A minibinder for a Bacillaceae adenylate kinase family enzyme

A tryptophan on one of the target's helices marked the site, its broad indole ring surrounded by binder side chains. The target was an adenylate kinase family enzyme from Bacillaceae, and its partner a 73-residue minibinder. Every structure and binding effect here was predicted by computer, not measured at the bench.

The target sequence was: MNRIMVMGASAGAGKSTFAKKLGEILDYEVYHLDALFWKPGWIEASLDEFRTSQEKIALTSRWIIEGNYSNSHDIRVAQADTIIYIHAPRLLCLYRVLKRWITHIGKTRSDMGKGCNEKMEWSFLTFIWTTYYPRKEKMKKRFEEIQQTSPEKKIILLQNKSEIANFLHELQTNHTNL

The starting binder was: QEYNFSNLSPETMRKYFLALYEFFAEYFGDDDDDVDEDFKITEEDLEKLREIFRRFGFTEEEFEMFLEAFGLN

In silico complex, binder last:
């Protein structure tokens, strides 16, 4: 595993936490797509900037890129040798997003605790809820297409917390071999 | 279909989020729990959620509006 995409069922699936742990074990650079998308001053990157940034990273020999962002998926897939998908049930995704919002008011990336952003937070929760199953079905089809056209790429599905823990433990044990 | 939560005060929106968080915290506990992909909210779970909403001062109408928005009815 040299060039690894980390994707997930939804916001709140645990993609970022998993990617950070994976990067620590492998000693790989971890790139969070949200960090590429949001420029200083809370300005969205243009699609061209967002895609160009990923093209530069994807051409390097070893990386972990975490995030879903479907409008640039092709760039990452072209160079990835491994795709890891973090599954979580819809209700658990929603819970984790709520927990993060409530327990981490004032995070530097986005100040969602300010009154002007409260309404966008509600829309985000309903967005997660309403788009979860359509997105899951689209991703299933996309992985089937990748397996048909590029059978050499590894697709690893981690269905729950136990499978995630076992995967990381086995990888850490084999990697350190102490 | 989108419900008009855009007219709610930040305080009211925070009450909804806290009520939901209390329900899910009881339902899932910490993030350590494994959960099957196809689990469903039971009628017993909805009654627990209704009681939590009542304790937060929501009306039955406000609770039903929430259920409709999330398709939990």
């Amino acid at each position: 595993m040299n060039r690894i995409m980390v994707m997930g069922a939804s916001a709140g699936a645990g993609k970022s936490t998993f990617a950070k742990k994976l990067g620590e074990i492998l000693d790989y650079e971890v790139y969070h797509l949200d960090a590429l998308f949001w420029k200083p001053g809370w300005i969205e990157a243009s699609l061209d900037e967002f895609r160009t940034s990923q093209e530069k990273i994807a051409l390097t020999s070893r990386w972990i890129i975490e995030g879903n962002y479907s409008n640039s998926h092709d760039i990452r897939v072209a160079q990835a040798d491994t795709i890891i998908y973090i599954h979580a049930p819809r209700l658990l995704c929603l819970y984790r997003v709520l927990k993060r919002w409530i327990t981490h008011i004032g995070k530097t990336r986005s100040d969602m605790g300010k009154g002007c952003n409260e309404k966008m937070e509600w829309s985000f929760l309903t967005f997660i809820w309403t788009t979860y199953y359509p997105r899951k079905e689209k991703m299933k089809k996309r992985f089937e297409e990748i397996q048909q056209t590029s059978p050499e790429k590894k697709i690893i599905l981690l269905q729950n917390k136990s499978e995630i823990a076992n995967f990381l433990h086995e990888l850490q044990t084999n990697h350190t071999n102490l | 279909q989108e419900y008009n939560f855009s007219n709610l005060s930040p305080e009211t929106m925070r009450k909804y989020f806290l009520a939901l968080y209390e329900f899910f915290a009881e339902y899932f506990g910490d993030d350590d729990d494994d959960v099957d992909e196809d689990f469903k909210i039971t009628e017993e779970d909805l009654e627990k959620l209704r009681e939590i909403f009542r304790r937060f001062g929501f009306t039955e109408e406000e609770f039903e509006m929430f259920l409709e928005a999330f398709g939990l009815n």

That tryptophan was Trp122. The binder's first helix ran from there along a largely hydrophobic stretch toward the target's Leu91, its third helix reached the target's Trp129, and an acidic loop lay near the target's Lys161. Each mutant was built on the incumbent, the best design so far, and compared with it.

Following p.Asp32Asn + p.Phe66Tyr + p.Phe70Leu, the target was predicted to be bound worse than by the starting design. The binder's Asp32 had formed a salt bridge with the target's Lys161, while both phenylalanines had rested on Trp122. The mutant could not be placed reliably, so the lost charge, the added hydroxyl and the missing ring all remained suspects.

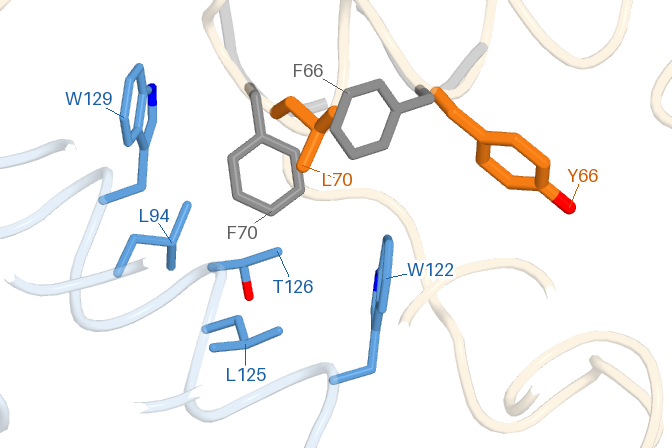
p.Phe70Leu and p.Phe66Tyr are overlaid on the earlier pose near Trp122, Thr126 and Trp129, with old side chains gray, new ones orange and target residues blue. Dashes in these pictures mark polar contacts in a single prediction; the discussion ignores those that don't recur across predictions.

Model output for p.Glu2Arg + p.Tyr21Phe + p.Phe24Arg showed severely impaired binding. The binder's Glu2 had no lasting contact, but Tyr21 had lain against the target's Tyr95, Lys99 and Ile102, and Phe24 against its Leu91, Leu94, Tyr95 and Leu98. No dependable pose emerged. Putting a charge among those leucines seemed the likeliest problem.

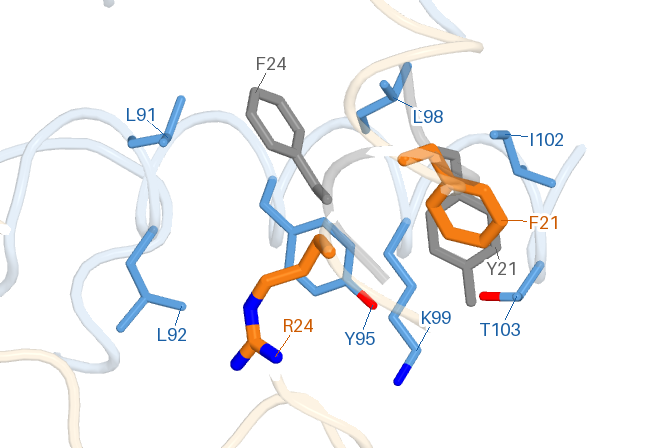
p.Tyr21Phe and p.Phe24Arg are shown with the target's Leu91, Tyr95, Leu98, Lys99 and Ile102.

With p.Arg14Tyr + p.Leu18Ile + p.Phe24Glu, the binder was expected to bind far more weakly. Its Arg14 had paired with the target's Glu118, and Leu18 had touched the target's Ile102. Again the pose was uncertain. Both signs of charge had now fared badly at position 24, suggesting a need for a nonpolar residue, although neither was tested alone.

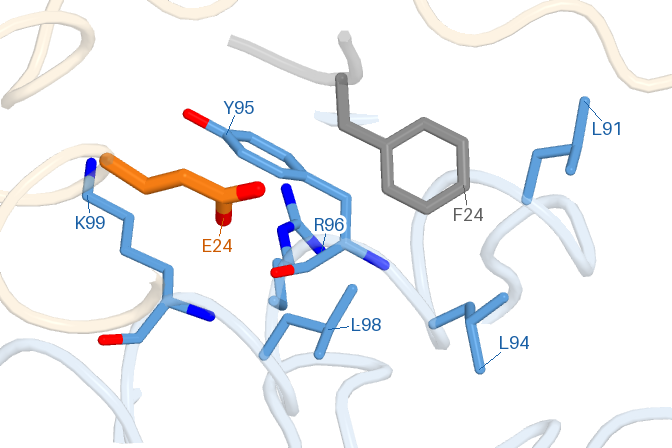
p.Phe24Glu is overlaid on the earlier pose among the target's Leu91, Leu94, Tyr95 and Leu98.

After p.Glu2Gln, the target was predicted to be bound about as well as by the incumbent. Neither side chain held on to the target, so removing this charge apparently mattered little, despite small shifts elsewhere. The incumbent stayed.

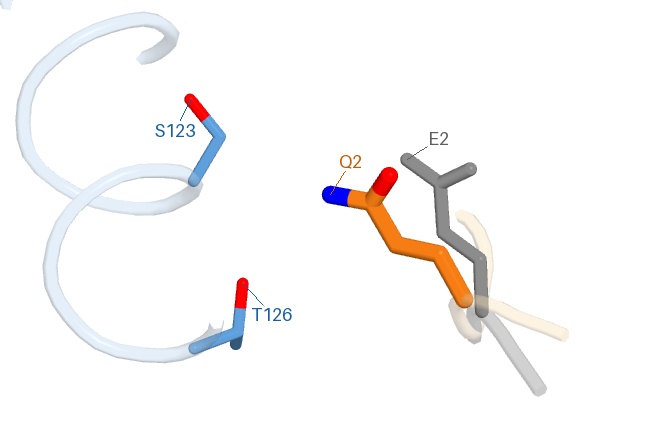
p.Glu2Gln is shown with the target's Ser123 and Thr126.

For p.Asp30Trp, the model reported impaired binding. The binder's Asp30 had made no stable contact, yet the mutant had no trustworthy pose. The contacts offered no explanation, though a bulky ring may have disturbed the acidic loop.

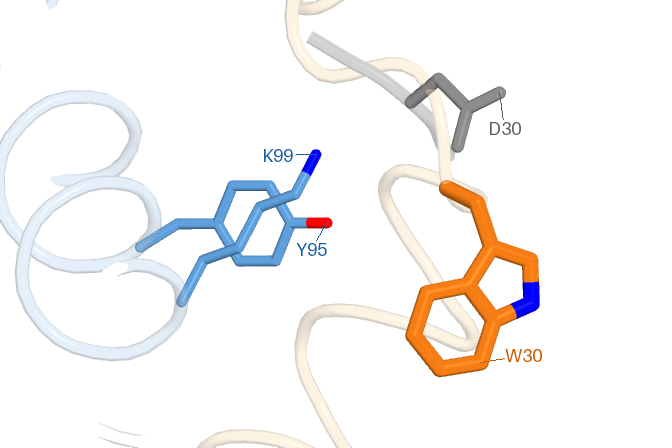
p.Asp30Trp is shown with the target's Tyr95 and Lys99.

Following p.Asp36Thr, the binder was predicted to bind more strongly. Aspartate at this loop position had not engaged the target. Threonine nestled against the target's Gln159 and Asn160, and its backbone hydrogen-bonded to His87. The binder's Asp38 also reached the target's Pro89, though the first helix lost some leucine contacts. A neutral, branched side chain probably helped the loop settle on the surface. This mutant became the incumbent.

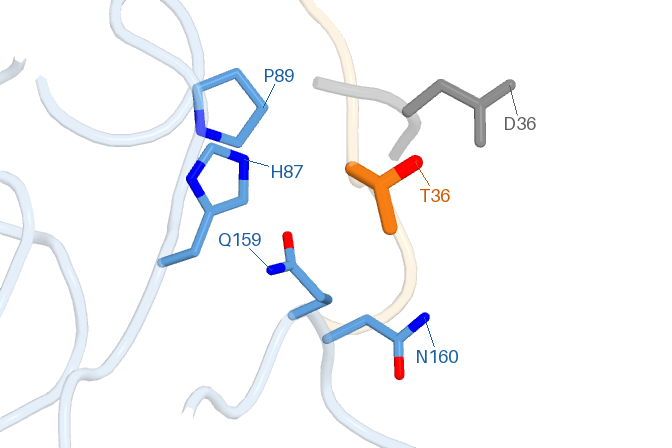
p.Asp36Thr is shown with the target's His87, Pro89, Gln159 and Asn160.

With p.Phe5Glu + p.Met13Ser + p.Phe17Met, the target was again expected to be bound better than by the incumbent. The binder's Glu5 hydrogen-bonded to the target's Thr126, and Ser13 sat against Trp122, which methionine had only grazed. Met17 kept most of the phenylalanine's partners, including the target's Leu98, Trp101, Trp122 and Leu125, while the binder's Leu18 shifted from Ile102 to Trp101. Smaller or more flexible side chains may have fitted better around the tryptophans, but no substitution could be credited alone. All three were carried forward.

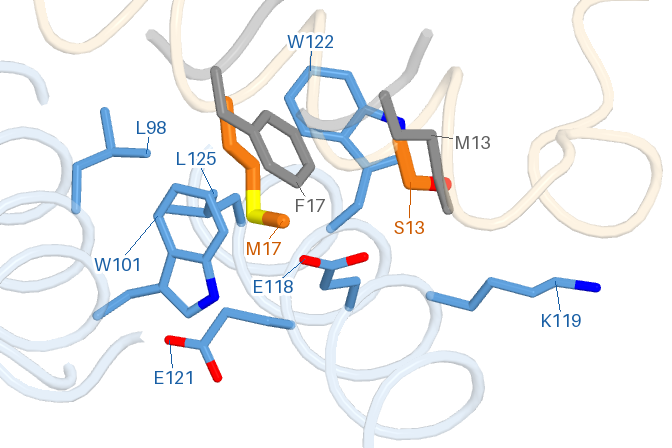
p.Phe17Met and p.Met13Ser are shown with the target's Leu98, Trp101, Trp122 and Leu125.

Model output for p.Tyr16Met indicated impaired binding. Both residues touched the target's Trp122 from the first helix, but a flat ring perhaps covered the indole better than a flexible chain. Farther away, the binder's Asp38 lost its packing against the target's Arg90.

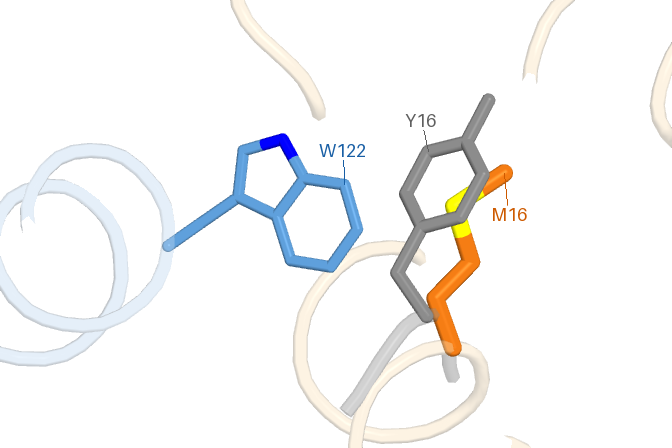
p.Tyr16Met is shown beside the target's Trp122.

Following p.Pro10Gly + p.Glu37Leu + p.Asp38Leu, predicted binding was much weaker. The binder's Pro10 had touched the target's Gly115 and Lys119, and Glu37 had brushed its Pro89. Asp38 had hydrogen-bonded to the backbone of the target's Arg90 and Leu91, and to Tyr133. Leucine's side chain could make no such bonds, a plausible cause, although the mutant gave no reliable pose to inspect.

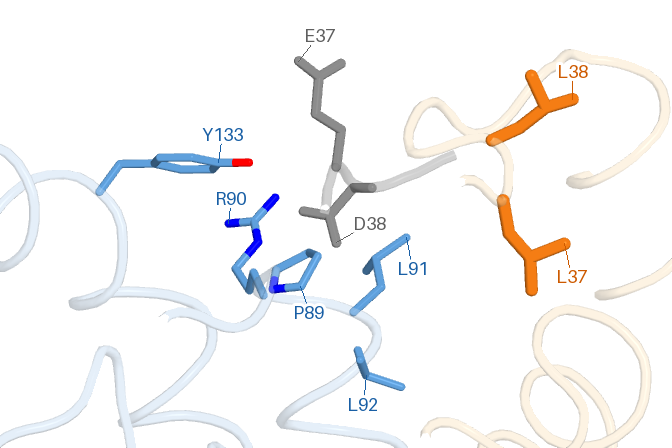
p.Asp38Leu and p.Glu37Leu are overlaid on the earlier pose near the target's Pro89, Arg90, Leu91 and Tyr133.

After p.Tyr21Phe + p.Asp38Glu + p.Phe39Ile, the target was predicted to be bound far worse than by the incumbent. The binder's Phe21 kept the tyrosine's neighbors, and Ile39 touched the target's Pro89 as well as Leu91. Glu38 still reached the target's Tyr133 but lost the bonds to the backbone, and the binder's Gly29 lost its backbone hydrogen bond to the target's Tyr95. The blame could not be apportioned.

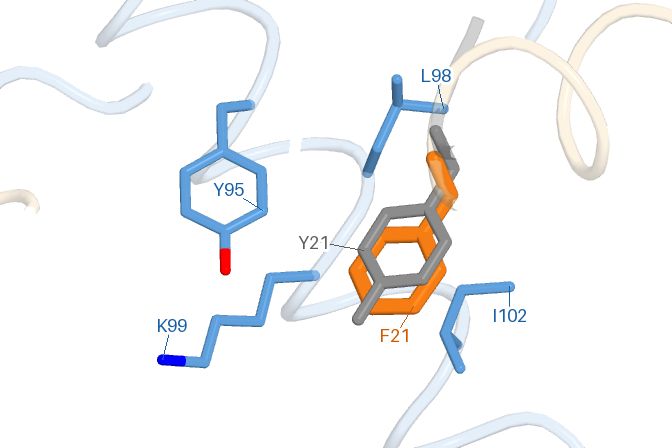
p.Tyr21Phe is shown among the target's Tyr95, Leu98, Lys99 and Ile102.

For p.Asp32Glu, the model reported essentially unaltered binding. Aspartate had by then only skimmed the target's Leu92. The longer glutamate lay on Leu92 and Tyr95 and formed a salt bridge with Lys99, while the binder's Gly29 lost its bond to Tyr95. The added contacts brought no clear benefit, and the incumbent stayed.

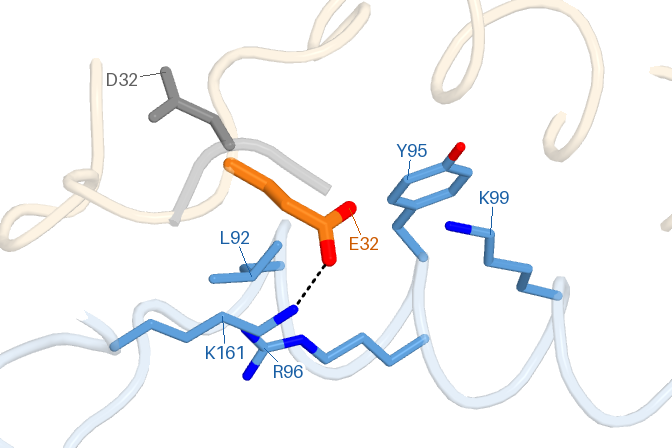
p.Asp32Glu is shown with the target's Leu92, Tyr95, Arg96 and Lys99.

With p.Pro10Tyr, the binder was expected to bind more weakly. Proline, at the start of the first helix, had fitted against the target's Gly115 and Lys119, whereas tyrosine found no lasting partner. A compact, rigid residue seemed to suit this spot.

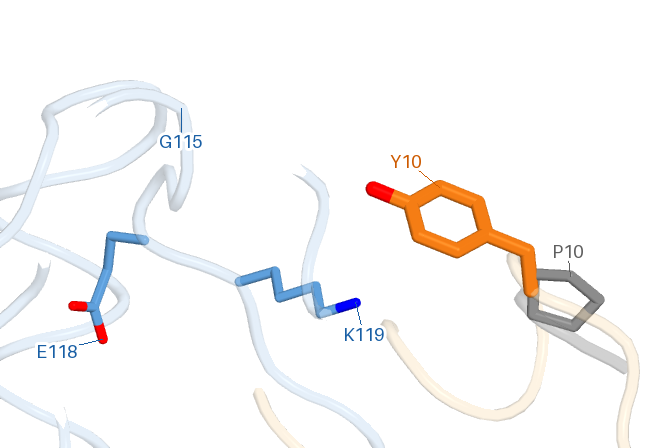
p.Pro10Tyr is shown with the target's Gly115, Glu118 and Lys119.

Following p.Glu5Arg + p.Leu20Phe + p.Leu72Ile, the target was predicted to be bound far worse than by the incumbent. The binder's Arg5 lost the hydrogen bond to the target's Thr126, and Ile72 let go of its Trp129. Phe20 added the target's Leu94 and Leu98 to an existing contact with Trp122, but that wider reach did not rescue the combination.

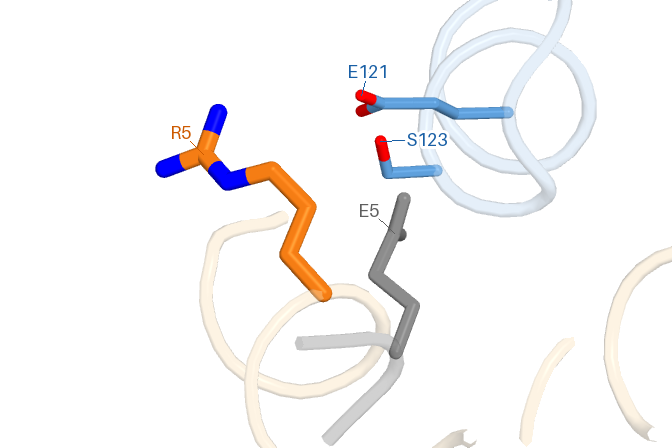
p.Glu5Arg is shown near the target's Glu121 and Ser123, with the old binder overlaid on the new pose.

Model output for p.Ser13Phe + p.Ala25Trp + p.Gly29Tyr showed greatly impaired binding. All three positions had held small residues close to the target, Ser13 by Trp122 and the other two by Tyr95. Large rings may have crowded those places, but with the pose unresolved this remained a guess.

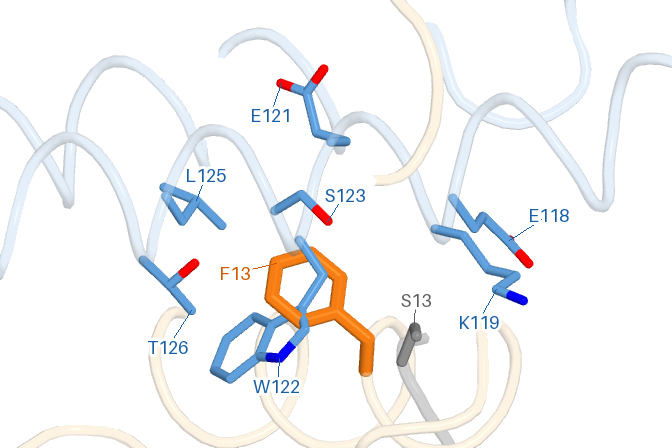
p.Ser13Phe is overlaid on the earlier pose near the target's Glu118, Glu121 and Trp122.

With p.Leu8Phe + p.Tyr16Ala + p.Phe28His, the binder was predicted to bind far more weakly. Positions 8 and 16 still touched the target's Trp122, though alanine offered much less surface than tyrosine. The more polar His28 kept the target's Leu92 and Tyr95 but lost Leu91, and the Gly29 bond to Tyr95 disappeared. Thinner hydrophobic cover at both ends of the helix was a reasonable inference.

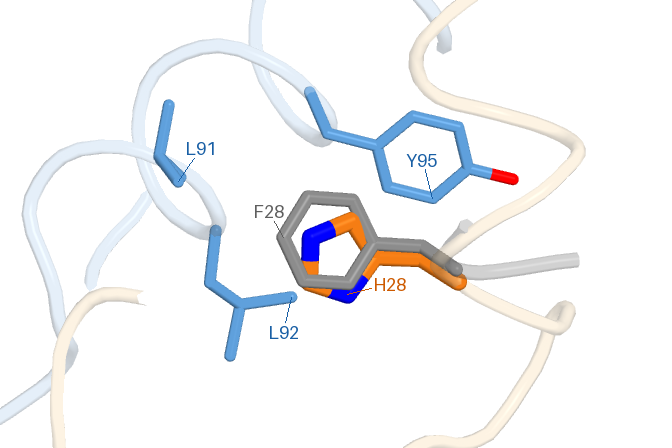
p.Phe28His is shown with the target's Leu91, Leu92 and Tyr95.

After p.Leu72Glu, the target was expected to be bound worse than by the incumbent. Glutamate, near the binder's C terminus, kept leucine's contact with the target's Trp129 and even gained a salt bridge to Arg90. That ion pair perhaps did not repay the cost of putting a charge against an aromatic surface.

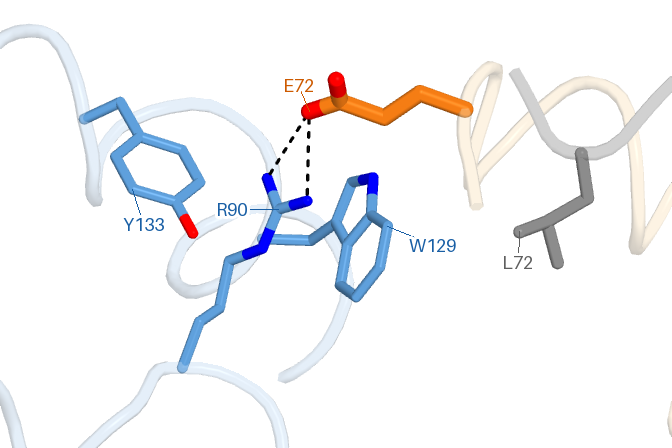
p.Leu72Glu is shown with the target's Arg90, Trp129 and Tyr133.

For p.Tyr16Asp + p.Phe28Asp + p.Asp34Tyr, the model reported severely impaired binding. Acids replaced the rings that had covered the target's Trp122 and its Leu91, Leu92 and Tyr95, and the aspartate that had hydrogen-bonded to its Ser162 was gone. No credible pose was found, consistent with positions 16 and 28 needing their aromatic bulk.

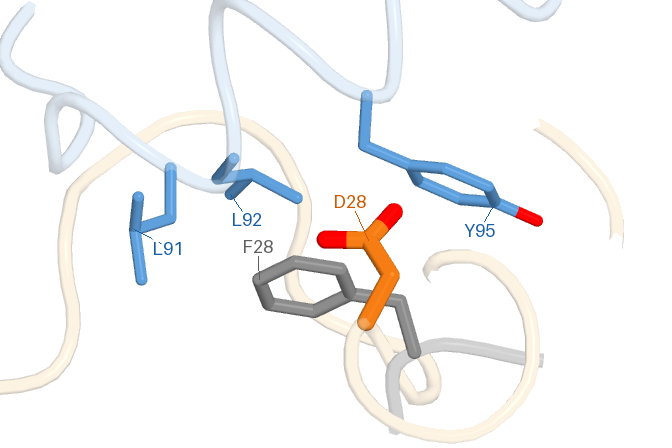
p.Phe28Asp is overlaid on the earlier pose beside the target's Leu91, Leu92 and Tyr95.

Following p.Phe24Leu + p.Asp38Glu + p.Ala69Gln, the binder was predicted to bind more strongly. Its Leu24 gave up the target's Leu98 but kept Leu91, Leu94 and Tyr95. On the third helix, where alanine had made no steady contact, Gln69 hydrogen-bonded to the target's Trp122 and touched Thr126. Glu38 bonded to the target's Tyr133 and, this time, to the Arg90 backbone. Since Glu38 and the loss of the Gly29 bond, seen here again, had also featured in a much poorer mutant, neither evidently decided the outcome alone. All three substitutions were kept, with the credit undivided.

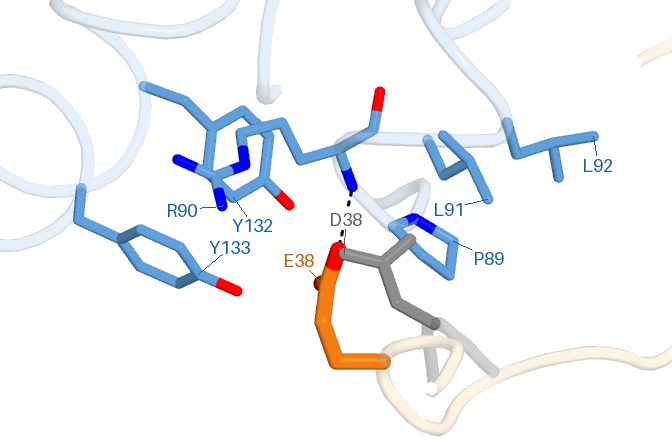
p.Asp38Glu is shown with the target's Pro89, Arg90, Leu91 and Tyr133.

That mutant was the best overall, with a confidently modelled interface and predicted binding far better than at the start. It carried p.Phe5Glu + p.Met13Ser + p.Phe17Met + p.Phe24Leu + p.Asp36Thr + p.Asp38Glu + p.Ala69Gln.

Its sequence was: QEYNESNLSPETSRKYMLALYEFLAEYFGDDDDDVTEEFKITEEDLEKLREIFRRFGFTEEEFEMFLEQFGLN

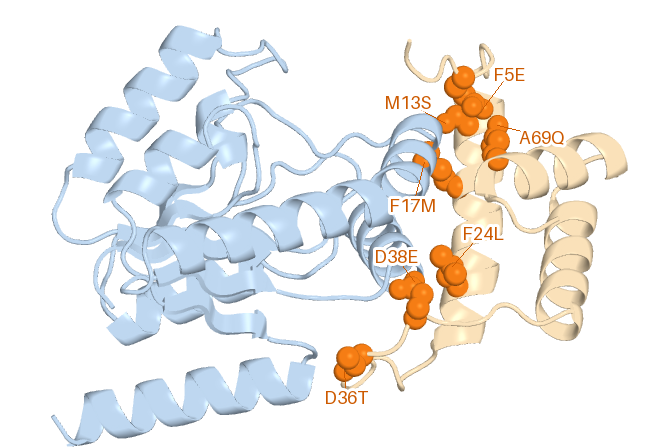
The final complex is shown with the target pale blue, the binder pale orange and side chains that differ from the start as orange spheres.

So what did this target want? The predictions favored a hydrophobic face on the binder's first helix, with Met17, Leu20, Tyr21, Leu24 and Phe28 covering the target from Leu125 and Trp101 across to Leu91. Around the target's Trp122 they favored a ring at binder position 16, and the best design added a small Ser13 and a hydrogen-bonding Gln69 while retaining Phe66 and Phe70. In the binder's loop, they favored threonine at 36 and an acid at 38 able to reach the target's Arg90 backbone and Tyr133.

The predictions argued against tryptophan at binder position 30, tyrosine at 10 and glutamate at 72. With less certainty, because those substitutions came in groups, they also disfavored charges at 24 or 28 and large rings in place of the small residues at 13, 25 and 29. An extra salt bridge was no guarantee of better predicted binding, and the best design kept its hydrophobic face intact, with hydrogen bonds around the edges.